Designing a nanobody against a DUF448 domain protein

The target is a DUF448 domain-containing protein, shown here as what may be a single domain.

Target sequence: MGRISKGARCCVEGCNERATHSVSFVEAQVLSTQGLRVVSTDGRRAYLCEKHYKLYKKLKKKQERLERWRMRAGI

The binder is a 120-residue nanobody, numbered sequentially rather than by an antibody scheme.

Starting design: QVQLQESGGGLVQPGGSLRLSCAASGSIGGALLMGWYRQAPGKQREQVATITGFGRTRYADSVKGRFTISRDNAKNTVYLQMNSLKPEDTAVYYCNAVDLDEDGGPIESWGQGTQVTVSS

Co-folded model of the target and the binder:
């Protein structure tokens, strides 16, 4: 599932860039915290351009760091 | 900076329900880690429930099965549905949000608190 079709477009509504990555559609919904709407053709995958994929990865890494901080702090 | 506003507290009878809301506003830098804490008179503040921007939840053992945390990412709002309330749930409930600064340090924000009183 890491491979995407030639010509696939970014699933962020209003984005016309070519998709470069595929991620879980459910996990891609984190982009809504940034005001972005992700649409999906099959409800399983979201195809993202490089820009939106980097944002997704940044948010995912941030959440992992916050969770680690919370566990260490005992809060 | 993030500002947090709680609402929904009040007085209820044992067995009753309340729904708390916490809206985050201001400079929101990402998918916040949000949650609810509570403090009863003479006790230390304790974690009640937390939720990530991806929807992963954690609960204190004392509230599991009775309380449900949820969030609306588009509104940056978190909710706490409290069912089967007991007198020991009486406390001031505080909303908490944590973000990371550019250096990876935590930036923690707290609401002013909302009183929940469970009494016959």
């Amino acid at each position: 599932m890491g491979r995407i079709s030639k010509g696939a477009r970014c699933c962020v509504e209003g984005c016309n860039e070519r998709a470069t990555h595929s991620v879980s559609f459910v996990e891609a919904q984190v982009l809504s915290t940034q005001g972005l709407r992700v649409v999906s053709t099959d409800g399983r995958r979201a195809y993202l351009c490089e820009k939106h994929y980097k944002l997704y990865k940044k948010l995912k890494k941030k959440q992992e760091r916050l969770e680690r901080w919370r566990m260490r702090a005992g809060i | 900076q993030v500002q947090l506003q709680e609402s929904g507290g009040g007085l209820v009878q044992p067995g009753g329900s309340l729904r708390l809301s916490c809206a985050a506003s201001g400079s929101i830098g990402g998918a916040l880690l949000m949650g609810w804490y509570r403090q009863a008179p003479g006790k230390q503040r304790e974690q009640v429930a937390t939720i990530t921007g991806f929807g992963r939840t954690r609960y204190a053992d004392s509230v599991k099965g009775r309380f449900t945390i949820s969030r609306d990412n588009a509104k940056n709002t978190v909710y706490l549905q409290m069912n089967s309330l007991k007198p020991e749930d009486t406390a001031v409930y505080y909303c908490n949000a944590v973000d990371l600064d550019e250096d990876g340090g935590p930036i923690e924000s707290w609401g002013q608190g909302t009183q929940v009183t469970v009494s016959s």

The site is mostly helical, spanning the target's V26 to Q34 and Y56 to R70, plus I75 in a loop. It mixes greasy side chains with charged ones. Every structure and outcome here is computed, and none is measured. Each design modifies the template, meaning the best design so far.

1. Problem: Is the V98->A + E108->I variant predicted to be a stronger binder? Solution: Yes, stronger, and it becomes the template. In CDR3, alanine gives up most of valine's packing against the target's L66 and W69, while I108 settles against W69, which glutamate only grazed. The binder's L32 also gains packing. These gains may outweigh the hydrogen bonds that its Y37 and N96 lose to the target's R70.

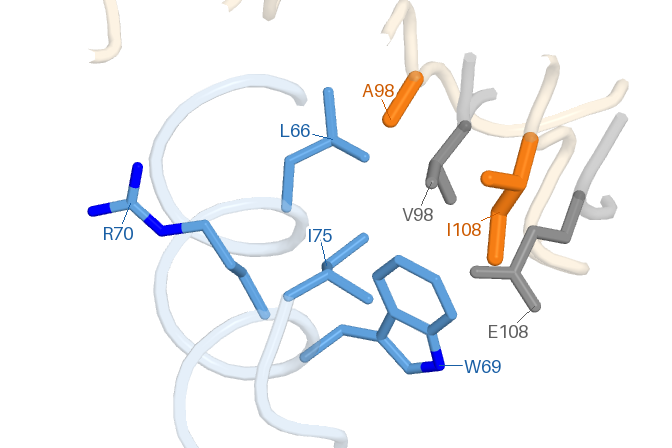
V98->A + E108->I beside the target's L66, W69, R70 and I75, with old side chains gray, new ones orange and target residues blue. The close-ups each come from a single predicted structure, whose polar contacts are dashed; the description keeps to bonds found in a majority of the models.

2. Problem: Is T52->A + L100->V likely to make the binder stickier? Solution: No, likely less sticky. Without threonine's hydroxyl, CDR2 position 52 loses its hydrogen bond to the target's Q63. In CDR3, V100 keeps leucine's partners, the target's K62, R65 and L66, and adds W69, but the binder's I108 leaves that tryptophan. Either loss could contribute.

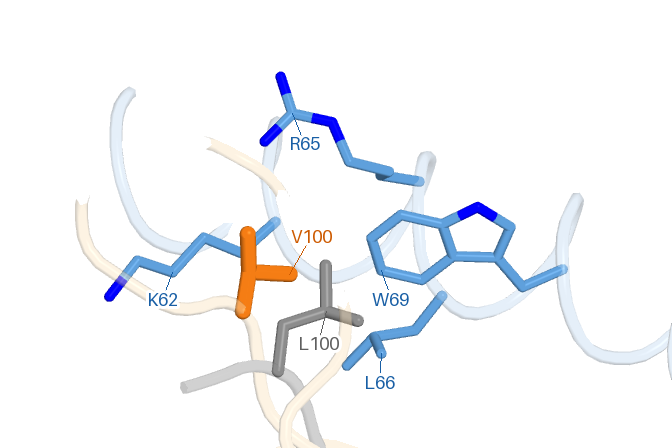
L100->V with the target's K62, R65, L66 and W69.

3. Problem: Does L33->I + L100->P + P106->D leave predicted affinity intact? Solution: No, it drops sharply, and no reliable complex emerges. In the template, L33 in CDR1 rests on the target's R70, L100 on K62, R65 and L66, and P106 in CDR3 on W69. Moving a proline and adding a charge may distort CDR3, though the cause is uncertain.

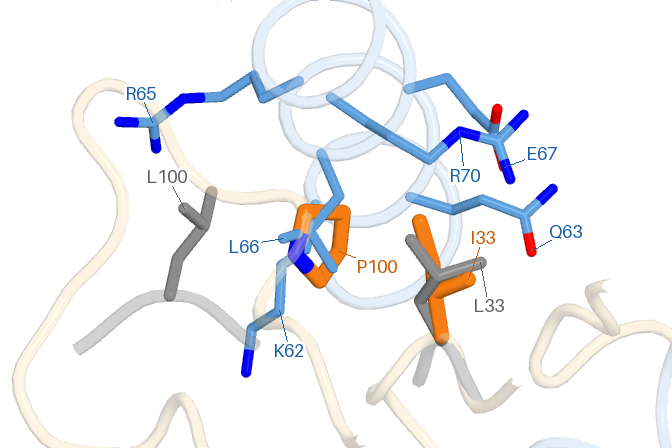
L100->P + L33->I, overlaid on the template's pose, near the target's K62, R65, L66 and R70.

4. Problem: Weaker or stronger in the model: the binder with G30->D + T50->S? Solution: Weaker. Glycine in CDR1 hardly meets the target, whereas D30 hydrogen-bonds to its Q34, packs against L59 and forms a salt bridge with K62. CDR2 position 50 only brushes the target's R70 either way. The binder's T52 loses its bond to the target's Q63, but the contacts don't clearly explain the decline.

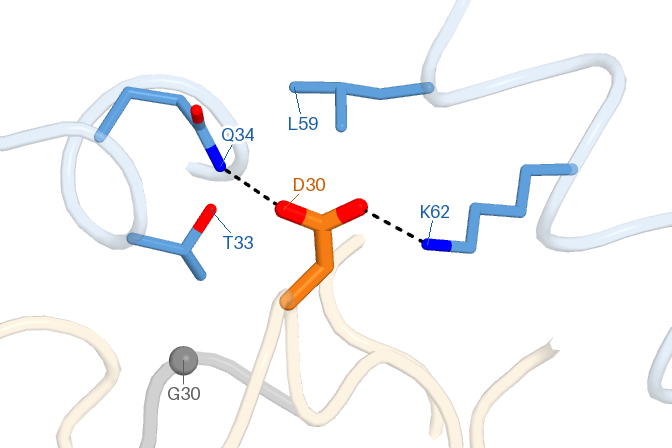
G30->D with the target's T33, Q34, L59 and K62.

5. Problem: Is the G53->D + R58->Q variant predicted to bind more strongly? Solution: No, far more weakly, with no dependable placement on the target. Both changes are in CDR2. Glutamine removes a positive charge beside the target's R70, which sounds helpful. However, G53 lies near the target's Q29, V30 and Q63, where a charged side chain may be hard to accommodate.

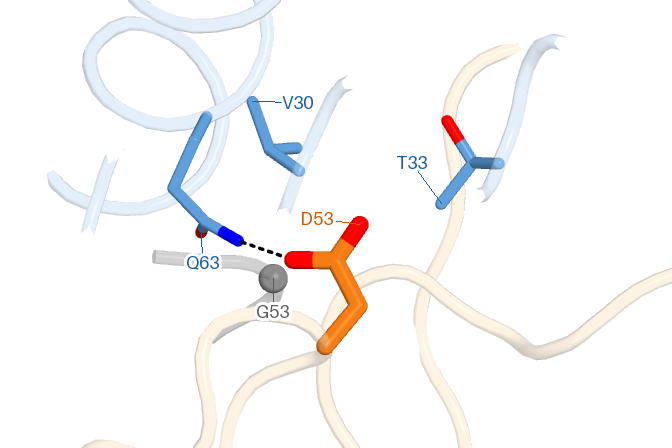
G53->D with the target's V30, T33 and Q63.

6. Problem: Is L32->G + F54->L + D99->E likely to make the binder stickier? Solution: No, likely much less sticky. In CDR1, glycine trades leucine's packing against the target's L59, K62, Q63 and L66 for a backbone hydrogen bond to Q63. In CDR2, F54 spans the target's E27, V30, Y56, L59, K60 and Q63, but leucine misses Y56 and L59. In CDR3, E99 loses aspartate's salt bridge to the target's K62. Each loss could matter.

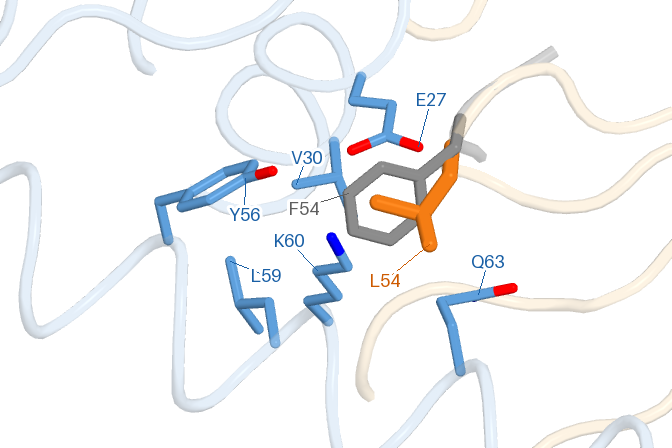
F54->L among the target's E27, V30, Y56, L59, K60 and Q63.

7. Problem: Does G53->K + F54->E preserve predicted affinity? Solution: No, it falls steeply, and the binder finds no convincing position. Two charges replace a glycine and a ring beside the target's V30. Burying charges costs them their water, and E54 would also sit near the target's like-charged E27, so the chemistry seems poorly matched.

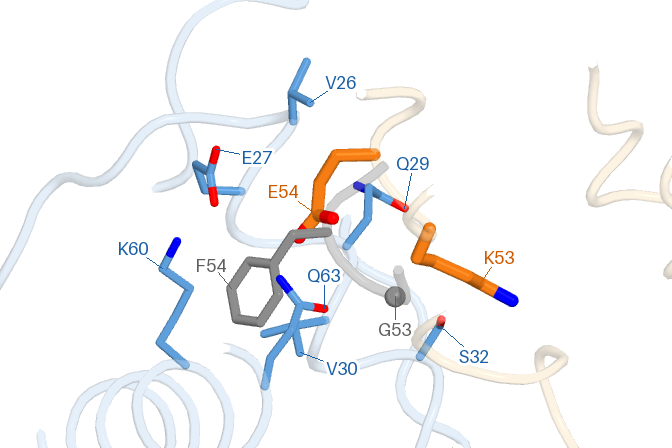
F54->E + G53->K near the target's E27, V30, K60 and Q63.

8. Problem: Weaker or stronger in the model: the binder with G53->P + G55->F? Solution: Much stronger, and this is the new template. P53 packs against the target's V30 and Q63, which glycine only skimmed. F55 covers the target's V26 and Q29, where glycine made no lasting contact. The binder's Y37 regains its bond to the target's R70, although its L32 loses packing. Extra nonpolar contact and a stiffer CDR2 plausibly help, but neither change is tested alone.

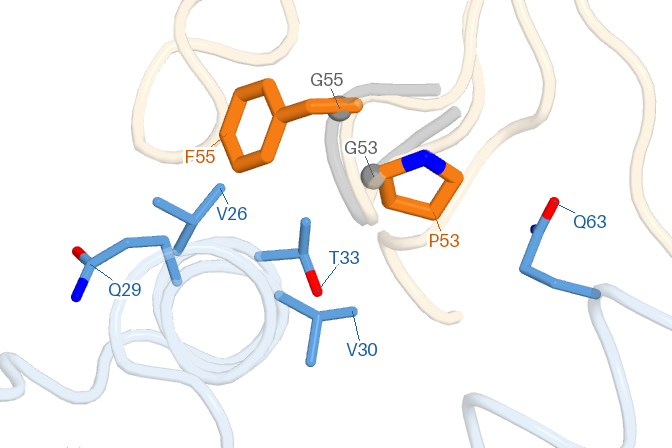
G53->P + G55->F with the target's V26, Q29, V30 and Q63.

9. Problem: Is the F54->Y + D99->G + L100->G variant predicted to be a stronger binder? Solution: No, it is far weaker, and its placement is uncertain. The glycines remove the side chains that pair with the target's K62 and pack against R65 and L66, and they probably loosen CDR3. Tyrosine also adds a hydroxyl to a closely surrounded ring.

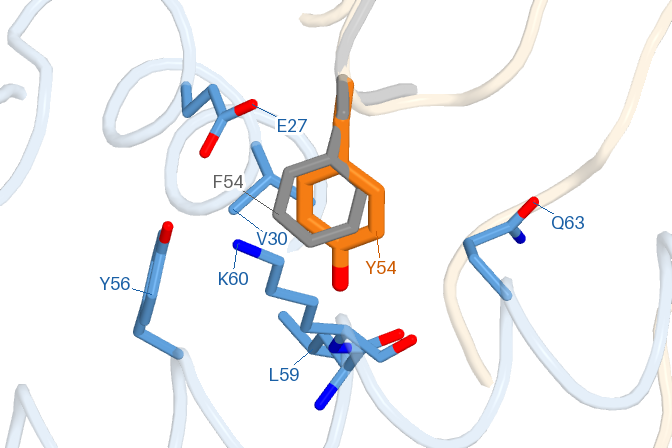
F54->Y, overlaid on the template's pose, among the target's E27, V30, Y56, L59, K60 and Q63.

10. Problem: Is T52->L + F54->Y likely to make the binder stickier? Solution: No, likely far less sticky. L52 keeps threonine's contact with the target's E67 and adds Q63. Y54, however, retains only the target's E27 and Q63, losing V30, Y56, L59 and K60, and CDR1 sheds contacts too. The hydroxyl may not fit, or the larger leucine may shift the loop.

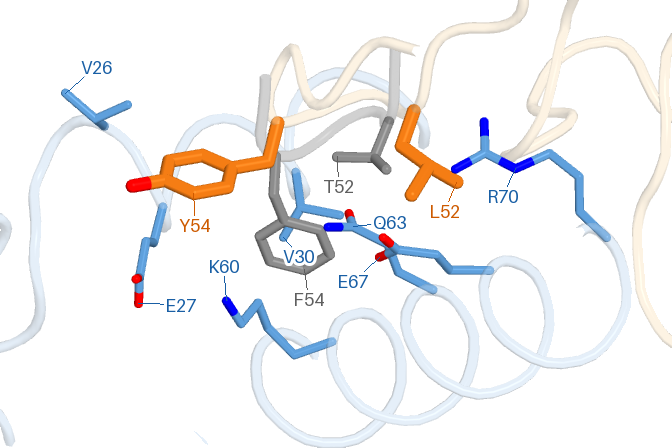
F54->Y + T52->L with the target's E27, V30, K60, Q63 and E67.

11. Problem: Does G30->L + F54->W leave predicted affinity intact? Solution: No, it plunges, and no trustworthy complex forms in the model. Leucine adds bulk where glycine grazes the target's T33 and Q34. Tryptophan may be too large for phenylalanine's place between the target's V30 and L59. Either could disrupt the fit.

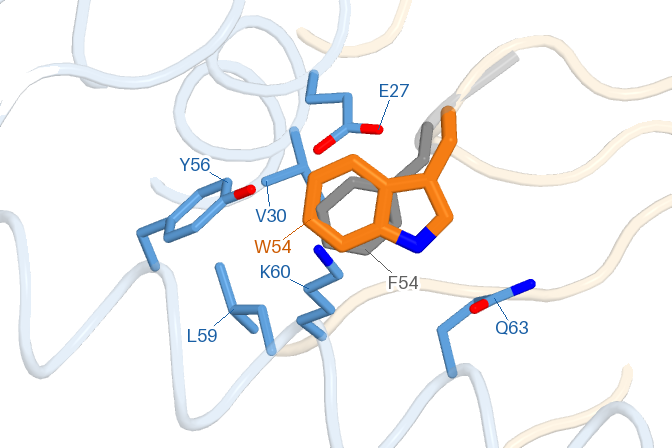
F54->W among the target's E27, V30, Y56, L59, K60 and Q63.

12. Problem: Weaker or stronger in the model: the binder with G30->E + L100->I? Solution: Weaker. E30 gains a salt bridge to the target's K58 and contacts with L59 and K62, while I100 keeps leucine's partners. However, the binder's G29 and Y37 lose hydrogen bonds to the target's Q34 and R70, respectively. A side chain at position 30 may nudge CDR1 out of its preferred shape.

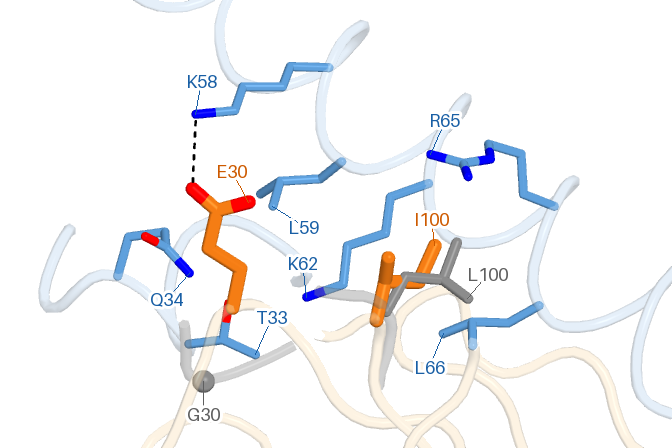
L100->I + G30->E with the target's K58, L59, K62, R65 and L66.

13. Problem: Is the G30->P + L33->R + I108->V variant predicted to bind more strongly? Solution: No, more weakly. P30 gains contacts with the target's T33 and L59, and V108 swaps the target's W69 for I75. R33 hydrogen-bonds to the backbone of that I75, but gives up leucine's packing against L66 and puts a positive charge beside R70. The binder's R56 and R58 also end up near like charges, so repulsion may contribute.

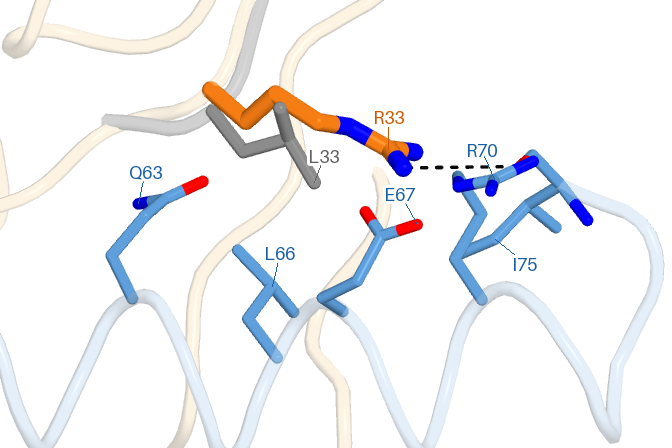
L33->R with the target's L66, R70 and I75.

14. Problem: Is A31->D + L100->Y likely to make the binder stickier? Solution: No, likely less sticky. In CDR1, D31 keeps alanine's contact with the target's T33, adds L59 and forms a salt bridge with K62. Y100 lies against the same target residues as leucine. The contacts alone don't account for this result.

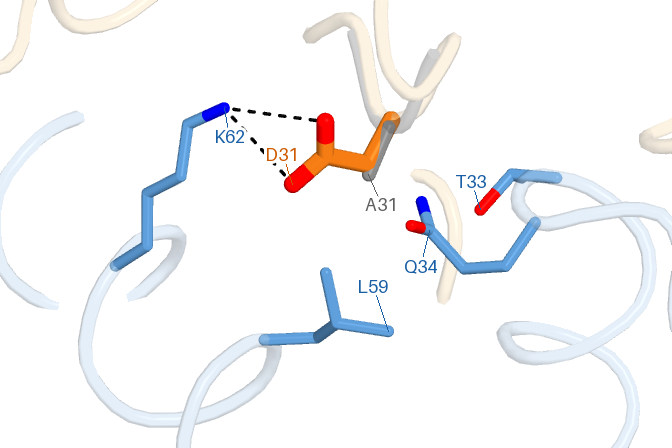
A31->D with the target's T33, Q34, L59 and K62.

15. Problem: Does T52->V + F55->L preserve predicted affinity? Solution: No, it drops heavily, leaving no reliable binding arrangement. Valine removes a hydroxyl near the target's E67, and leucine replaces the flat ring lying on the target's V26 and Q29. Both changes look mild, which suggests that CDR2 depends on a precise fit.

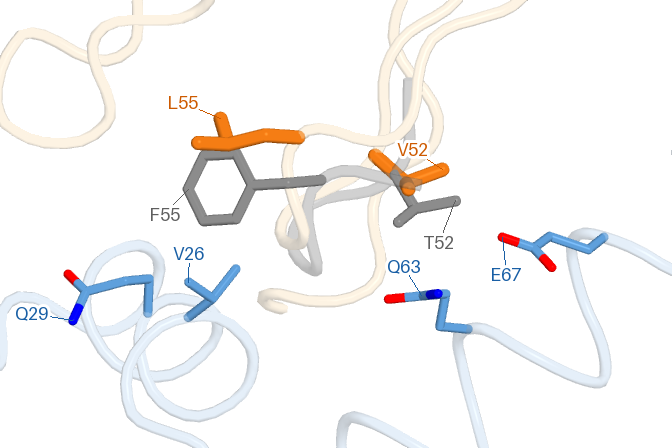
T52->V + F55->L with the target's V26, Q29, Q63 and E67.

16. Problem: Weaker or stronger in the model: the binder with R56->K + A98->E + I108->V? Solution: Stronger, and it becomes the template. Where alanine barely reached, E98 packs against the target's L66 and R70 and forms a salt bridge with R70. The framework's Q47 replaces Y37 in hydrogen-bonding to that arginine. K56 in CDR2 loses the salt bridge to the target's E67, and V108 leaves the target's W69. Pairing with R70 plausibly outweighs these losses, though no design isolates it.

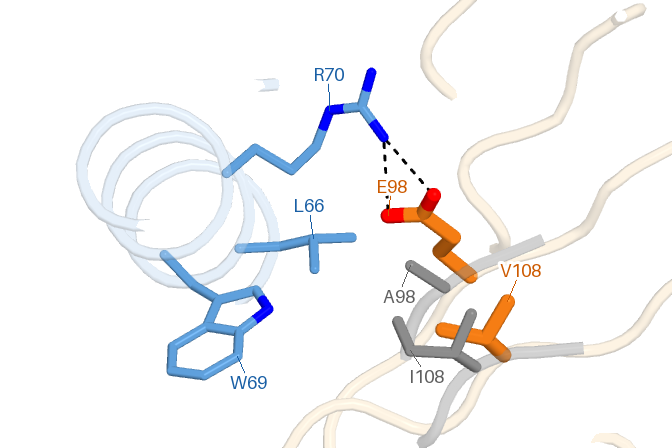
A98->E + I108->V with the target's L66, W69 and R70.

Design 16 is the best overall, with a confidently modelled interface and far better predicted binding than the start. It carries G53->P + G55->F + R56->K + V98->E + E108->V.

Final design: QVQLQESGGGLVQPGGSLRLSCAASGSIGGALLMGWYRQAPGKQREQVATITPFFKTRYADSVKGRFTISRDNAKNTVYLQMNSLKPEDTAVYYCNAEDLDEDGGPIVSWGQGTQVTVSS

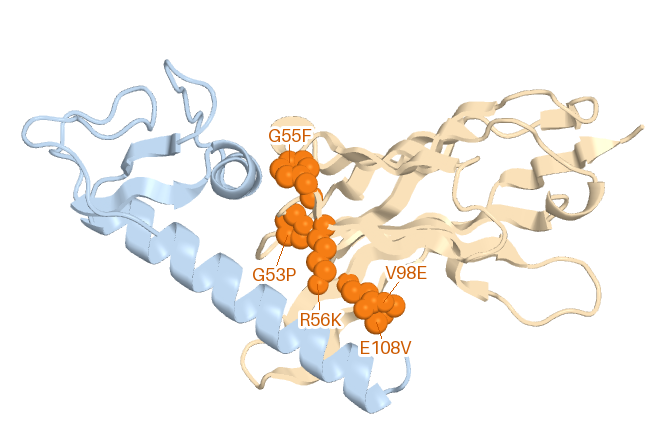
The whole final complex, with the target pale blue, the binder pale orange and side chains that differ from the start as orange spheres.

So what does this target want? The predictions favor a compact, nonpolar CDR2 tip: P53 against the target's V30 and Q63, F54 reaching from V30 to Y56 and L59, and F55 on V26 and Q29. Every design that replaces F54 fares far worse, although always with other changes alongside.

Along the target's K62 to R70 stretch, the predictions favor greasy packing with well-placed acids. The binder's L33 and L100 cover the target's L66, and its P106 meets W69. Its D99 and E98 pair with the target's K62 and R70, respectively.

They also favor keeping the binder's G30 and T52, and avoiding charges at positions 53 and 54, arginine at 33, and glycine or proline at 100. Designs with acids at 30 or 31 gain salt bridges yet lose predicted affinity, so a new contact is best judged by how the whole design fares.